# A minibinder against an MmcQ/YjbR family protein

The binder, a helical minibinder of 88 residues, covered a patch of loops and strands on an MmcQ/YjbR family DNA-binding protein from Corynebacterium. This surface mixed aromatic and aliphatic side chains with lysines and exposed backbone.

Target sequence: MSDTAPVFSHARSAALELPGAELTHPFGPAWDVWKVRGKVFALLTEEAGKPMVIVKSEPLTGETLRAEFPLITPGYHMNKKHWITLVDGLPSNVIWELVTESYRLVIAQLPRHSRPIDPETFGRAKLREKTEE

Starting binder: DKEALKEFKKLLKKVSKKGKANEKERSELLNLLFSLVKDETFFIEVLKELKKFSKNMRPQIEDFLELLDMMNDDLSEESKKIYKEVIQ

Predicted structure:
Amino acid sequence: MSDTAPVFSHARSAALELPGAELTHPFGPAWDVWKVRGKVFALLTEEAGKPMVIVKSEPLTGETLRAEFPLITPGYHMNKKHWITLVDGLPSNVIWELVTESYRLVIAQLPRHSRPIDPETFGRAKLREKTEE
Amino acid sequence: DKEALKEFKKLLKKVSKKGKANEKERSELLNLLFSLVKDETFFIEVLKELKKFSKNMRPQIEDFLELLDMMNDDLSEESKKIYKEVIQ
């Protein structure tokens, strides 16, 4: 798998910033699988030399993204309503934002006590208060 | 594809005897899985096979079960019920 593809570099950089994110290879070396608390939020793989980053999205958001960005397609091998595929040619900020959003969606489904960080405030510049609850 | 299901069952049985699938075996299982889950009947058979060996290979089985959950599209209520029974 090519380590130099821009979409991979941006996705890895975004994932490395995410609390509790871990890189795993449950399906062998052809797939990088990023997990948080055992749940997948990003997959990196190649098909016929084409790098792909697969991330989770809200169904309506995913439809809007695919309409706006022709380079965003349904999730490679995944549920088409909940997963999207990112490829080279997309802006770096878009790749970064969508990896972060996938992470937020995944941790929101975890039990509240298992969440590494609050999905409602993470990745948003909300500095109203820090609670020690 | 009945041949892919037969290969999946054989490979899963083989790796279950060892207690762990190596890199090549995990890649082979993945490729067989991709070909099988396009058909709901085969999807159910894959779930049953994974359940059958889950005690011997629990961490690796959980990875494949999560992948199946990520891949499912418009499954029948019957299939969803069977899935829930398997993951318990």

All structures and effects here were computed, and none was confirmed by experiment. Each step changed several binder residues together and was compared with the parent, the best design up to that point.

## The helices and the loop after helix 3

Step 1 made Phe64→Pro and Asp73→Gln, and the predicted effect on binding was strongly unfavorable. Phe64 had rested against target Phe27, whereas proline made no lasting contact and may have distorted helix 3. In the following loop, Gln73 only grazed target Asn79, to which the aspartate had hydrogen-bonded.

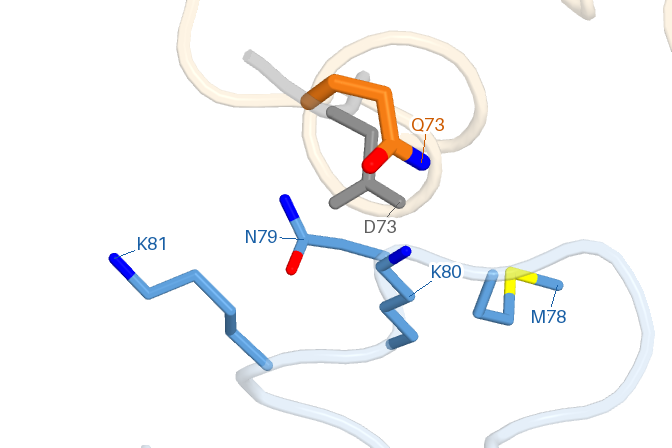
Asp73→Gln near target Met78, Asn79, Lys80 and Lys81, with the old side chain gray, the new one orange and target residues blue. Only one of the repeated predictions is pictured each time, with dashes for its possible hydrogen bonds; the description keeps to bonds found in a majority of the models.

With Phe34→Leu and Leu67→Val in step 2, the modeled binder held the target far less firmly. Leu34, in helix 2, still met target Trp31 and His77. Val67, in helix 3, kept target Phe27 but no longer reached Met78, so the smaller side chains may have left the interface underfilled.

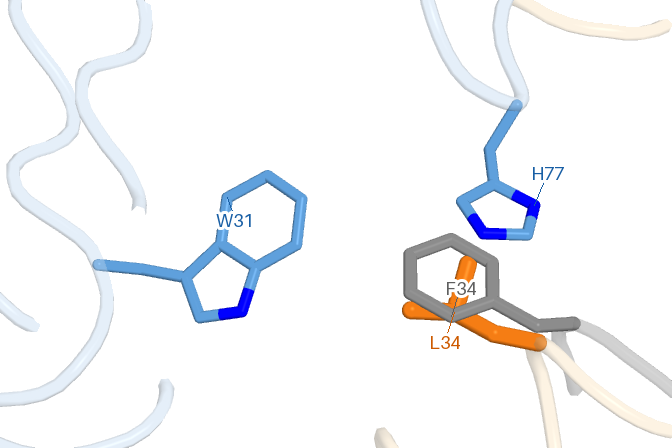
Phe34→Leu beside target Trp31 and His77.

Step 3 tried Glu23→Lys, Asp63→Phe and Asp74→Ser, which were predicted to reduce binding sharply. Phe63 spread over more hydrophobic surface but gave up the salt bridge to target Lys35. Ser74 lost the bridge to target Lys81, and Lys23 left target Pro29. The added packing apparently could not replace these interactions.

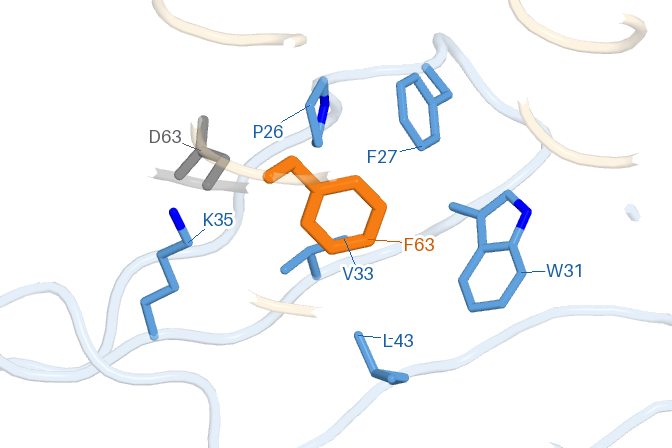
Asp63→Phe among target Pro26, Phe27, Trp31, Val33, Lys35 and Leu43.

Introduced in step 4, Glu66→Asn and Leu67→Ile lowered the computed affinity. Glu66 had lain along target Lys39 and Val40, bonding to the Val40 backbone. The shorter asparagine bonded only to the backbone of target Gly38. Isoleucine, branched close to the main chain like valine, also missed target Met78.

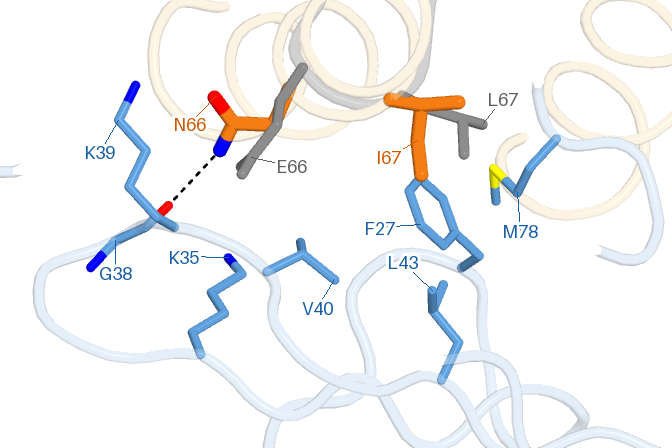
Glu66→Asn and Leu67→Ile near target Phe27, Gly38, Lys39, Val40 and Met78.

Modeling suggested that step 5, with Asp63→Asn, Phe64→Glu and Leu67→Tyr, cost the binder much of its affinity. The complex could not be placed reliably, so the new contacts were unknown. Polar groups beside target Phe27 and the missing charge opposite Lys35 were plausible causes.

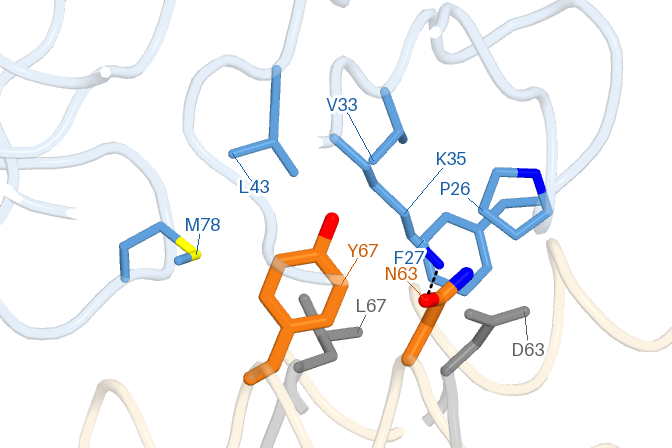
Leu67→Tyr and Asp63→Asn near target Phe27, Lys35 and Met78.

For Glu66→Lys, Asp73→Tyr and Asp74→Tyr in step 6, the computed effect was very unfavorable. Lys66 retreated to the backbone of target Gly38, and both tyrosines made only glancing contacts. Removing acids and adding a positive charge probably suited this lysine-rich surface poorly.

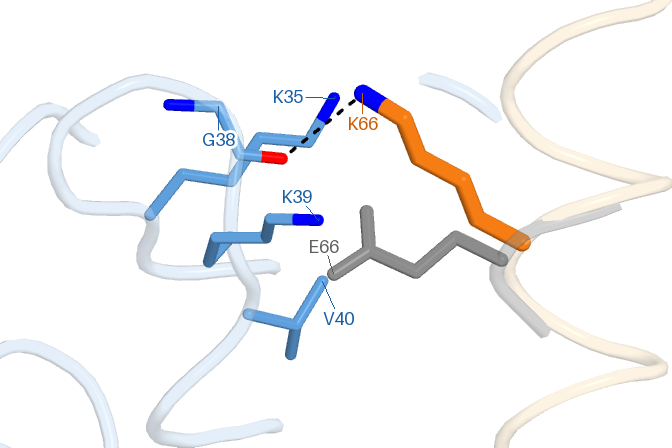
Glu66→Lys near target Lys35, Gly38, Lys39 and Val40.

Step 7 combined Glu66→Tyr, Met70→Ile and Asp73→Glu, with a large predicted drop in binding. Tyr66 preserved the glutamate's contacts, while Glu73 traded target Asn79 for His82. The flexible Met70 had reached target Val40, Leu43, Met78 and Trp83, and its backbone had paired with that of Asn79. Isoleucine retained only Trp83, making it the likeliest source of the loss.

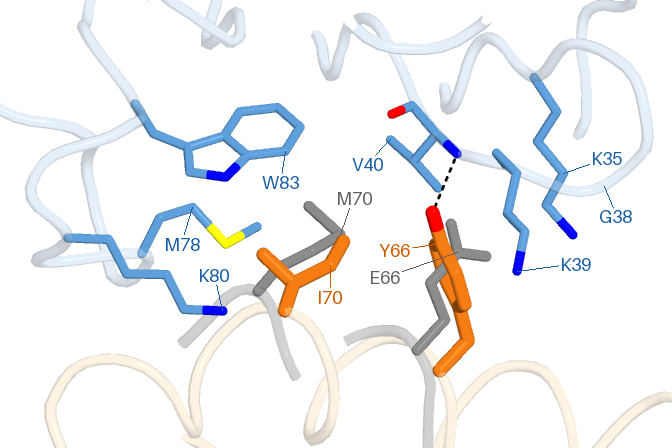
Met70→Ile and Glu66→Tyr near target Lys39, Val40, Met78 and Trp83.

## Helix 2 and the target's Phe27 loop

With Glu23→Ile, Arg26→Gln and Asn72→His in step 8, the binder's predicted hold was much weaker. Ile23 still lay against target Pro29. Arg26 had hydrogen-bonded to the backbone of target His25 and Pro26, but the shorter glutamine bonded to Gly28 instead. Across the interface, His72 lost the backbone bond to target Asn79.

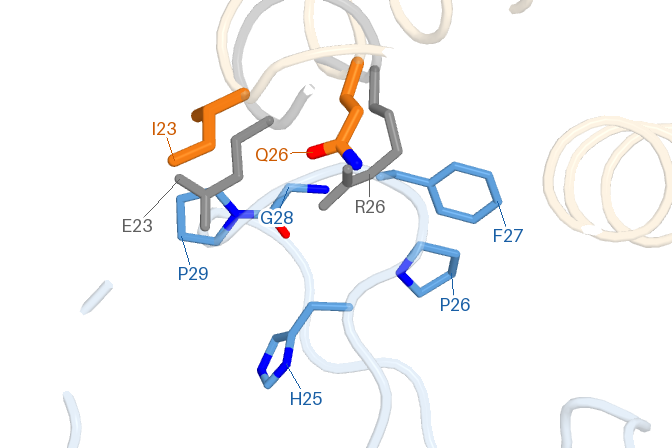
Arg26→Gln and Glu23→Ile along the target loop from His25 to Pro29.

Step 9 tested Phe34→Ile, Phe64→Tyr and Leu67→Glu, and the prediction was greatly reduced binding. The binder shifted on the target. Ile34 lost target His77, Tyr64 left Phe27, and Glu67 turned toward Pro26 and a salt bridge with Lys35. That charge pair seemed a poor exchange for leucine's hydrophobic contacts.

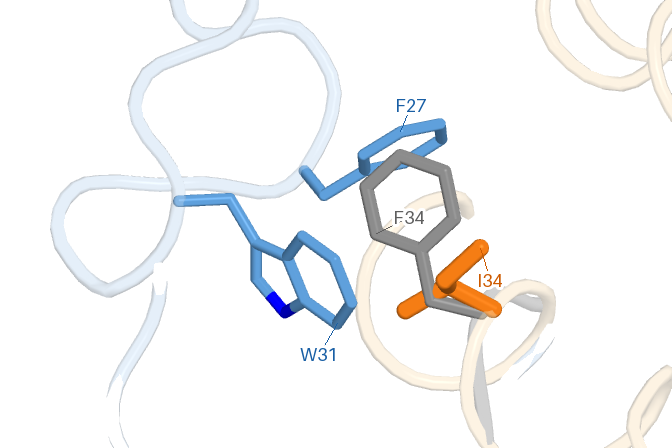
Phe34→Ile beside target Phe27 and Trp31, with the old binder superposed on the new pose.

In step 10, Leu30→Thr, Glu66→Gln and Asp73→Glu improved the computed affinity, and this design became the parent. Thr30 gave up target Trp31 but stayed against Phe27 and hydrogen-bonded to its backbone. Gln66 kept the packing on target Lys39 and Val40 and bonded to the backbone of both Gly38 and Val40, as an amide of this length can. Glu73 merely brushed the target. The new bonds may explain the gain, although no substitution was tested alone.

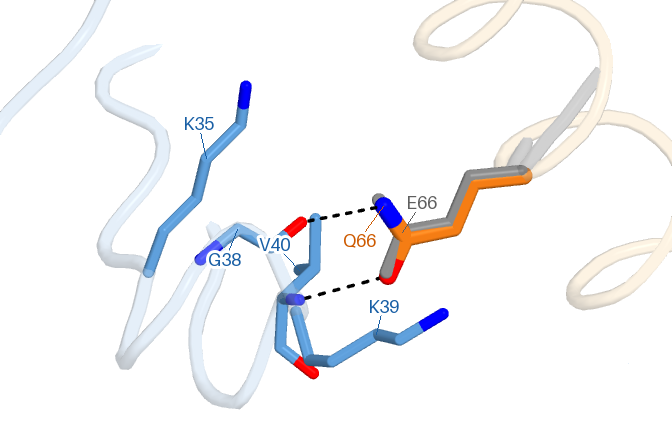
Glu66→Gln near target Lys35, Gly38, Lys39 and Val40.

## The rim and the target's Asn79 loop

Modeling suggested that, with Ser35→Pro, Met71→Ala and Val86→Ile in step 11, the binder gained affinity, and all were carried forward. Binder positions 35 and 86 had no persistent target contact before or after. Ala71 settled against target Met78, which the methionine had only skimmed. Binder Lys38 found the backbone of target His77, and binder Met70 reached Phe27 while leaving Leu43. The helices may have seated better, even though Thr30 lost its hydrogen bond and Asp74 its salt bridge.

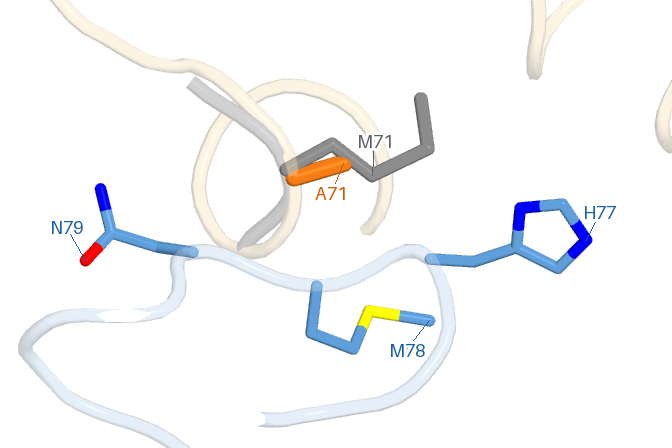
Met71→Ala beside target His77, Met78 and Asn79.

The predicted effect of Leu5→Ile, Glu49→Val and Glu73→Asp in step 12 was markedly unfavorable. Binder positions 5 and 49 lay off the interface. In this parent, Glu73 lay against target Asn79 and bonded to the Lys80 backbone, whereas the shorter aspartate bonded to His82. The contacts just gained by binder Lys38, Met70 and Ala71 disappeared. Either the shorter acid or changes within the binder's fold could have been responsible.

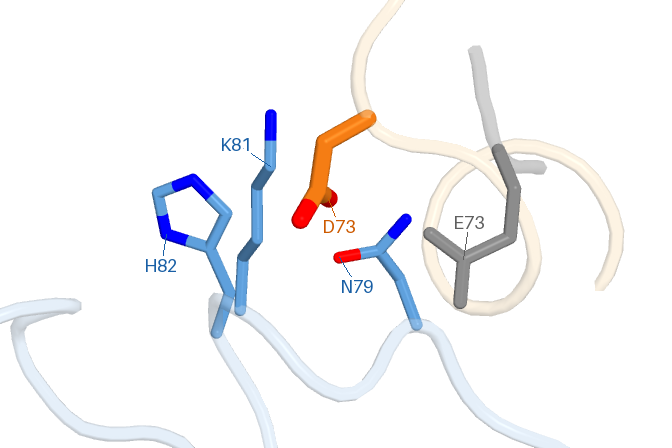
Glu73→Asp near target Asn79, Lys81 and His82, with the old binder overlaid on the new pose.

## The center of the interface and its neighbors

Step 13 brought Thr30→Gly, Gln66→Arg and Leu67→Met, leaving a far weaker predicted hold and no dependable binding arrangement. Glycine removed a side chain that had met target Phe27 and may have loosened helix 2. Arginine put a positive charge where glutamine had lain along target Lys39.

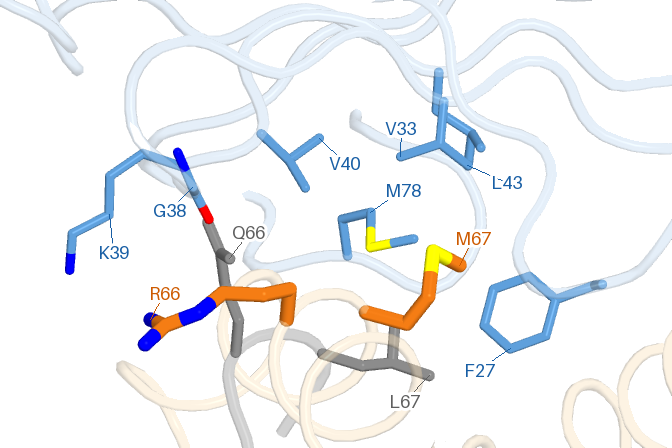
Gln66→Arg and Leu67→Met near target Phe27, Lys39, Val40 and Met78.

Ser27→Ile, Gln66→His and Leu67→Val, in step 14, were predicted to reduce binding severely. Again the binder's placement was uncertain. Binder Ser27 had only skirted the target, so the likelier costs were the backbone bonds of Gln66 and the reach of Leu67 to target Met78.

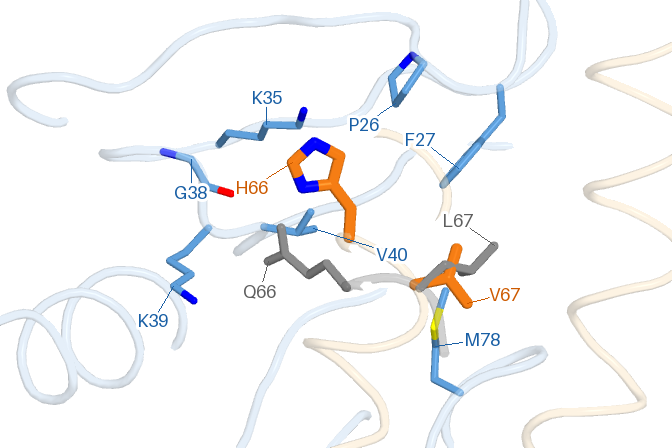
Gln66→His and Leu67→Val near target Phe27, Gly38, Val40 and Met78.

Step 15 introduced Phe43→Gln and Asn72→Ser, which raised the computed affinity and gave a new parent. Neither residue at binder position 43 engaged the target, and Ser72 kept the same backbone bond to target Asn79, so their own contacts did not explain the gain. Elsewhere, binder Thr30 recovered its bond to target Phe27, Phe34 reached target Met78 as Ala71 left it, and the backbone of Asp69 bonded to target Asn79.

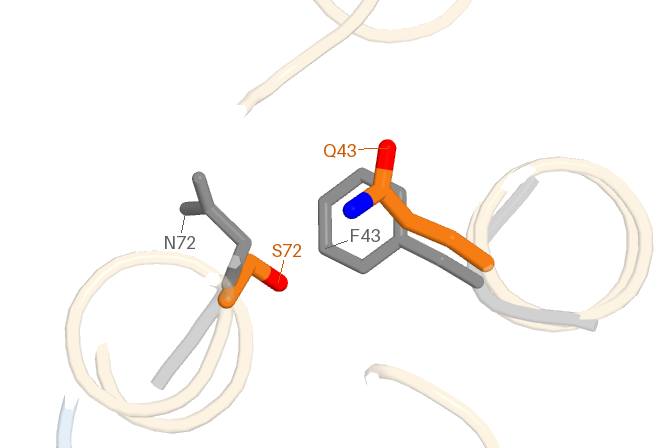
Asn72→Ser and Phe43→Gln, with no target residue near enough to be drawn.

With Glu23→Asp, Arg26→Trp and Leu67→Trp in step 16, modeling suggested a large loss of affinity. Asp23 met target Pro29, but Trp26 lost the arginine's bond to the His25 backbone. Trp67 added target Trp31 and Leu43 to leucine's contacts, yet binder Asp69 and Met70 lost backbone bonds to Asn79. The bulky ring may have wedged helix 3 away.

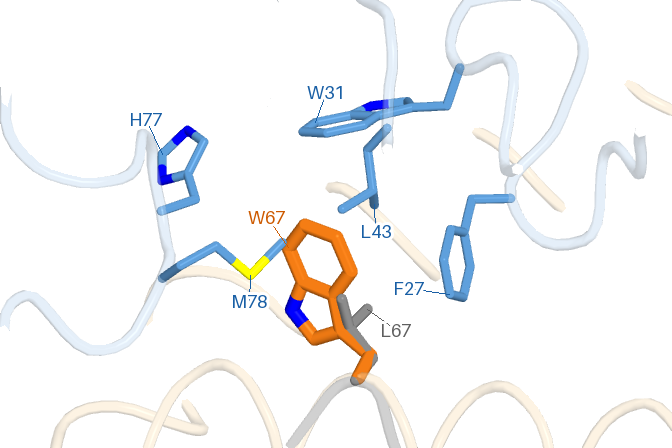
Leu67→Trp among target Phe27, Trp31, Leu43, His77 and Met78.

For Asp63→Phe and Leu67→Trp in step 17, the computed effect was also strongly unfavorable, and no trustworthy pose emerged. The pair removed the acid facing target Lys35 and probably crowded the space around Phe27.

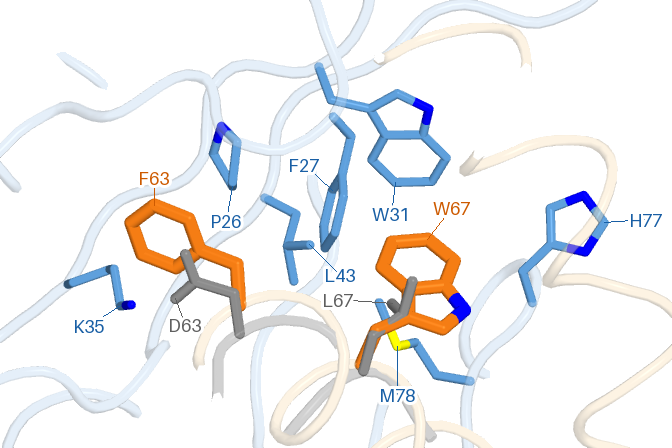
Leu67→Trp and Asp63→Phe near target Phe27, Trp31, Lys35 and Met78.

Step 18 made Glu23→Gln, Asp63→Asn and Leu67→Lys, and predicted binding fell steeply. Gln23 lay against target Pro29, while Asn63 reduced the salt bridge with Lys35 to a hydrogen bond. Lys67 kept leucine's contacts and bonded to the backbone of target His77, but a charge was probably costly in such hydrophobic surroundings.

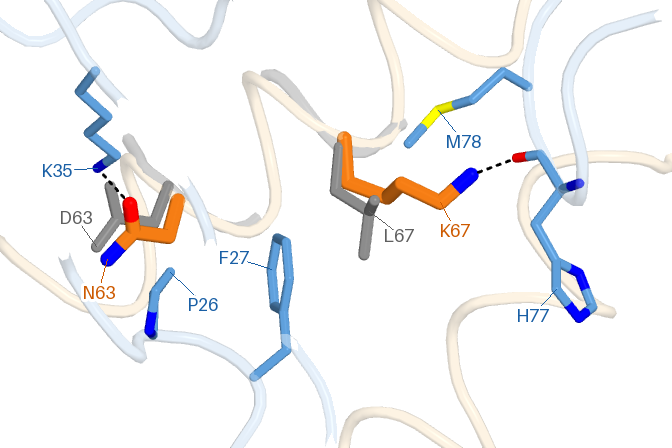
Leu67→Lys and Asp63→Asn near target Phe27, Lys35, His77 and Met78.

## The whole interface

The best design came from step 15 and also carried the substitutions of steps 10 and 11. Its interface was modeled with confidence, and its predicted binding was far better than the starting binder's.

Final binder: DKEALKEFKKLLKKVSKKGKANEKERSELTNLLFPLVKDETFQIEVLKELKKFSKNMRPQIEDFLQLLDMASEDLSEESKKIYKEIIQ

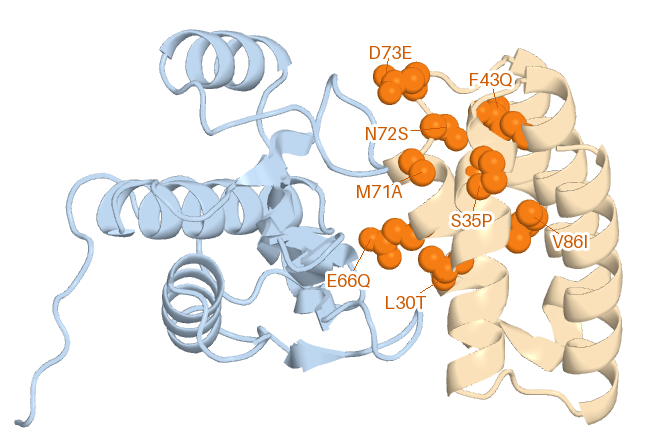
The final complex, with the target pale blue, the binder pale orange and side chains that differ from the start as orange spheres.

The predictions favored a hydrophobic center made of binder Phe34, Phe64, Leu67 and Met70, which together covered target Phe27, Trp31, Val40, Met78 and Trp83. Every step that replaced one of them fared worse, though other substitutions always came along.

Around that center, they favored a long hydrogen-bond donor at binder position 26 and a small hydroxyl side chain at 30, both facing the backbone of the target's Phe27 loop. They also favored an acid at 63 for target Lys35 and glutamine at 66 for the Gly38 and Val40 backbone. Binder Asp69, Met70 and Ser72 held target Asn79 through their main chains, with the small Ala71 and the long acid Glu73 alongside.

The changes to avoid, on these predictions, were β-branched, bulky or charged residues at binder position 67, a shorter branched residue at 70, positive charge at 66, and extra hydrophobic contact gained at the expense of the acid at 63.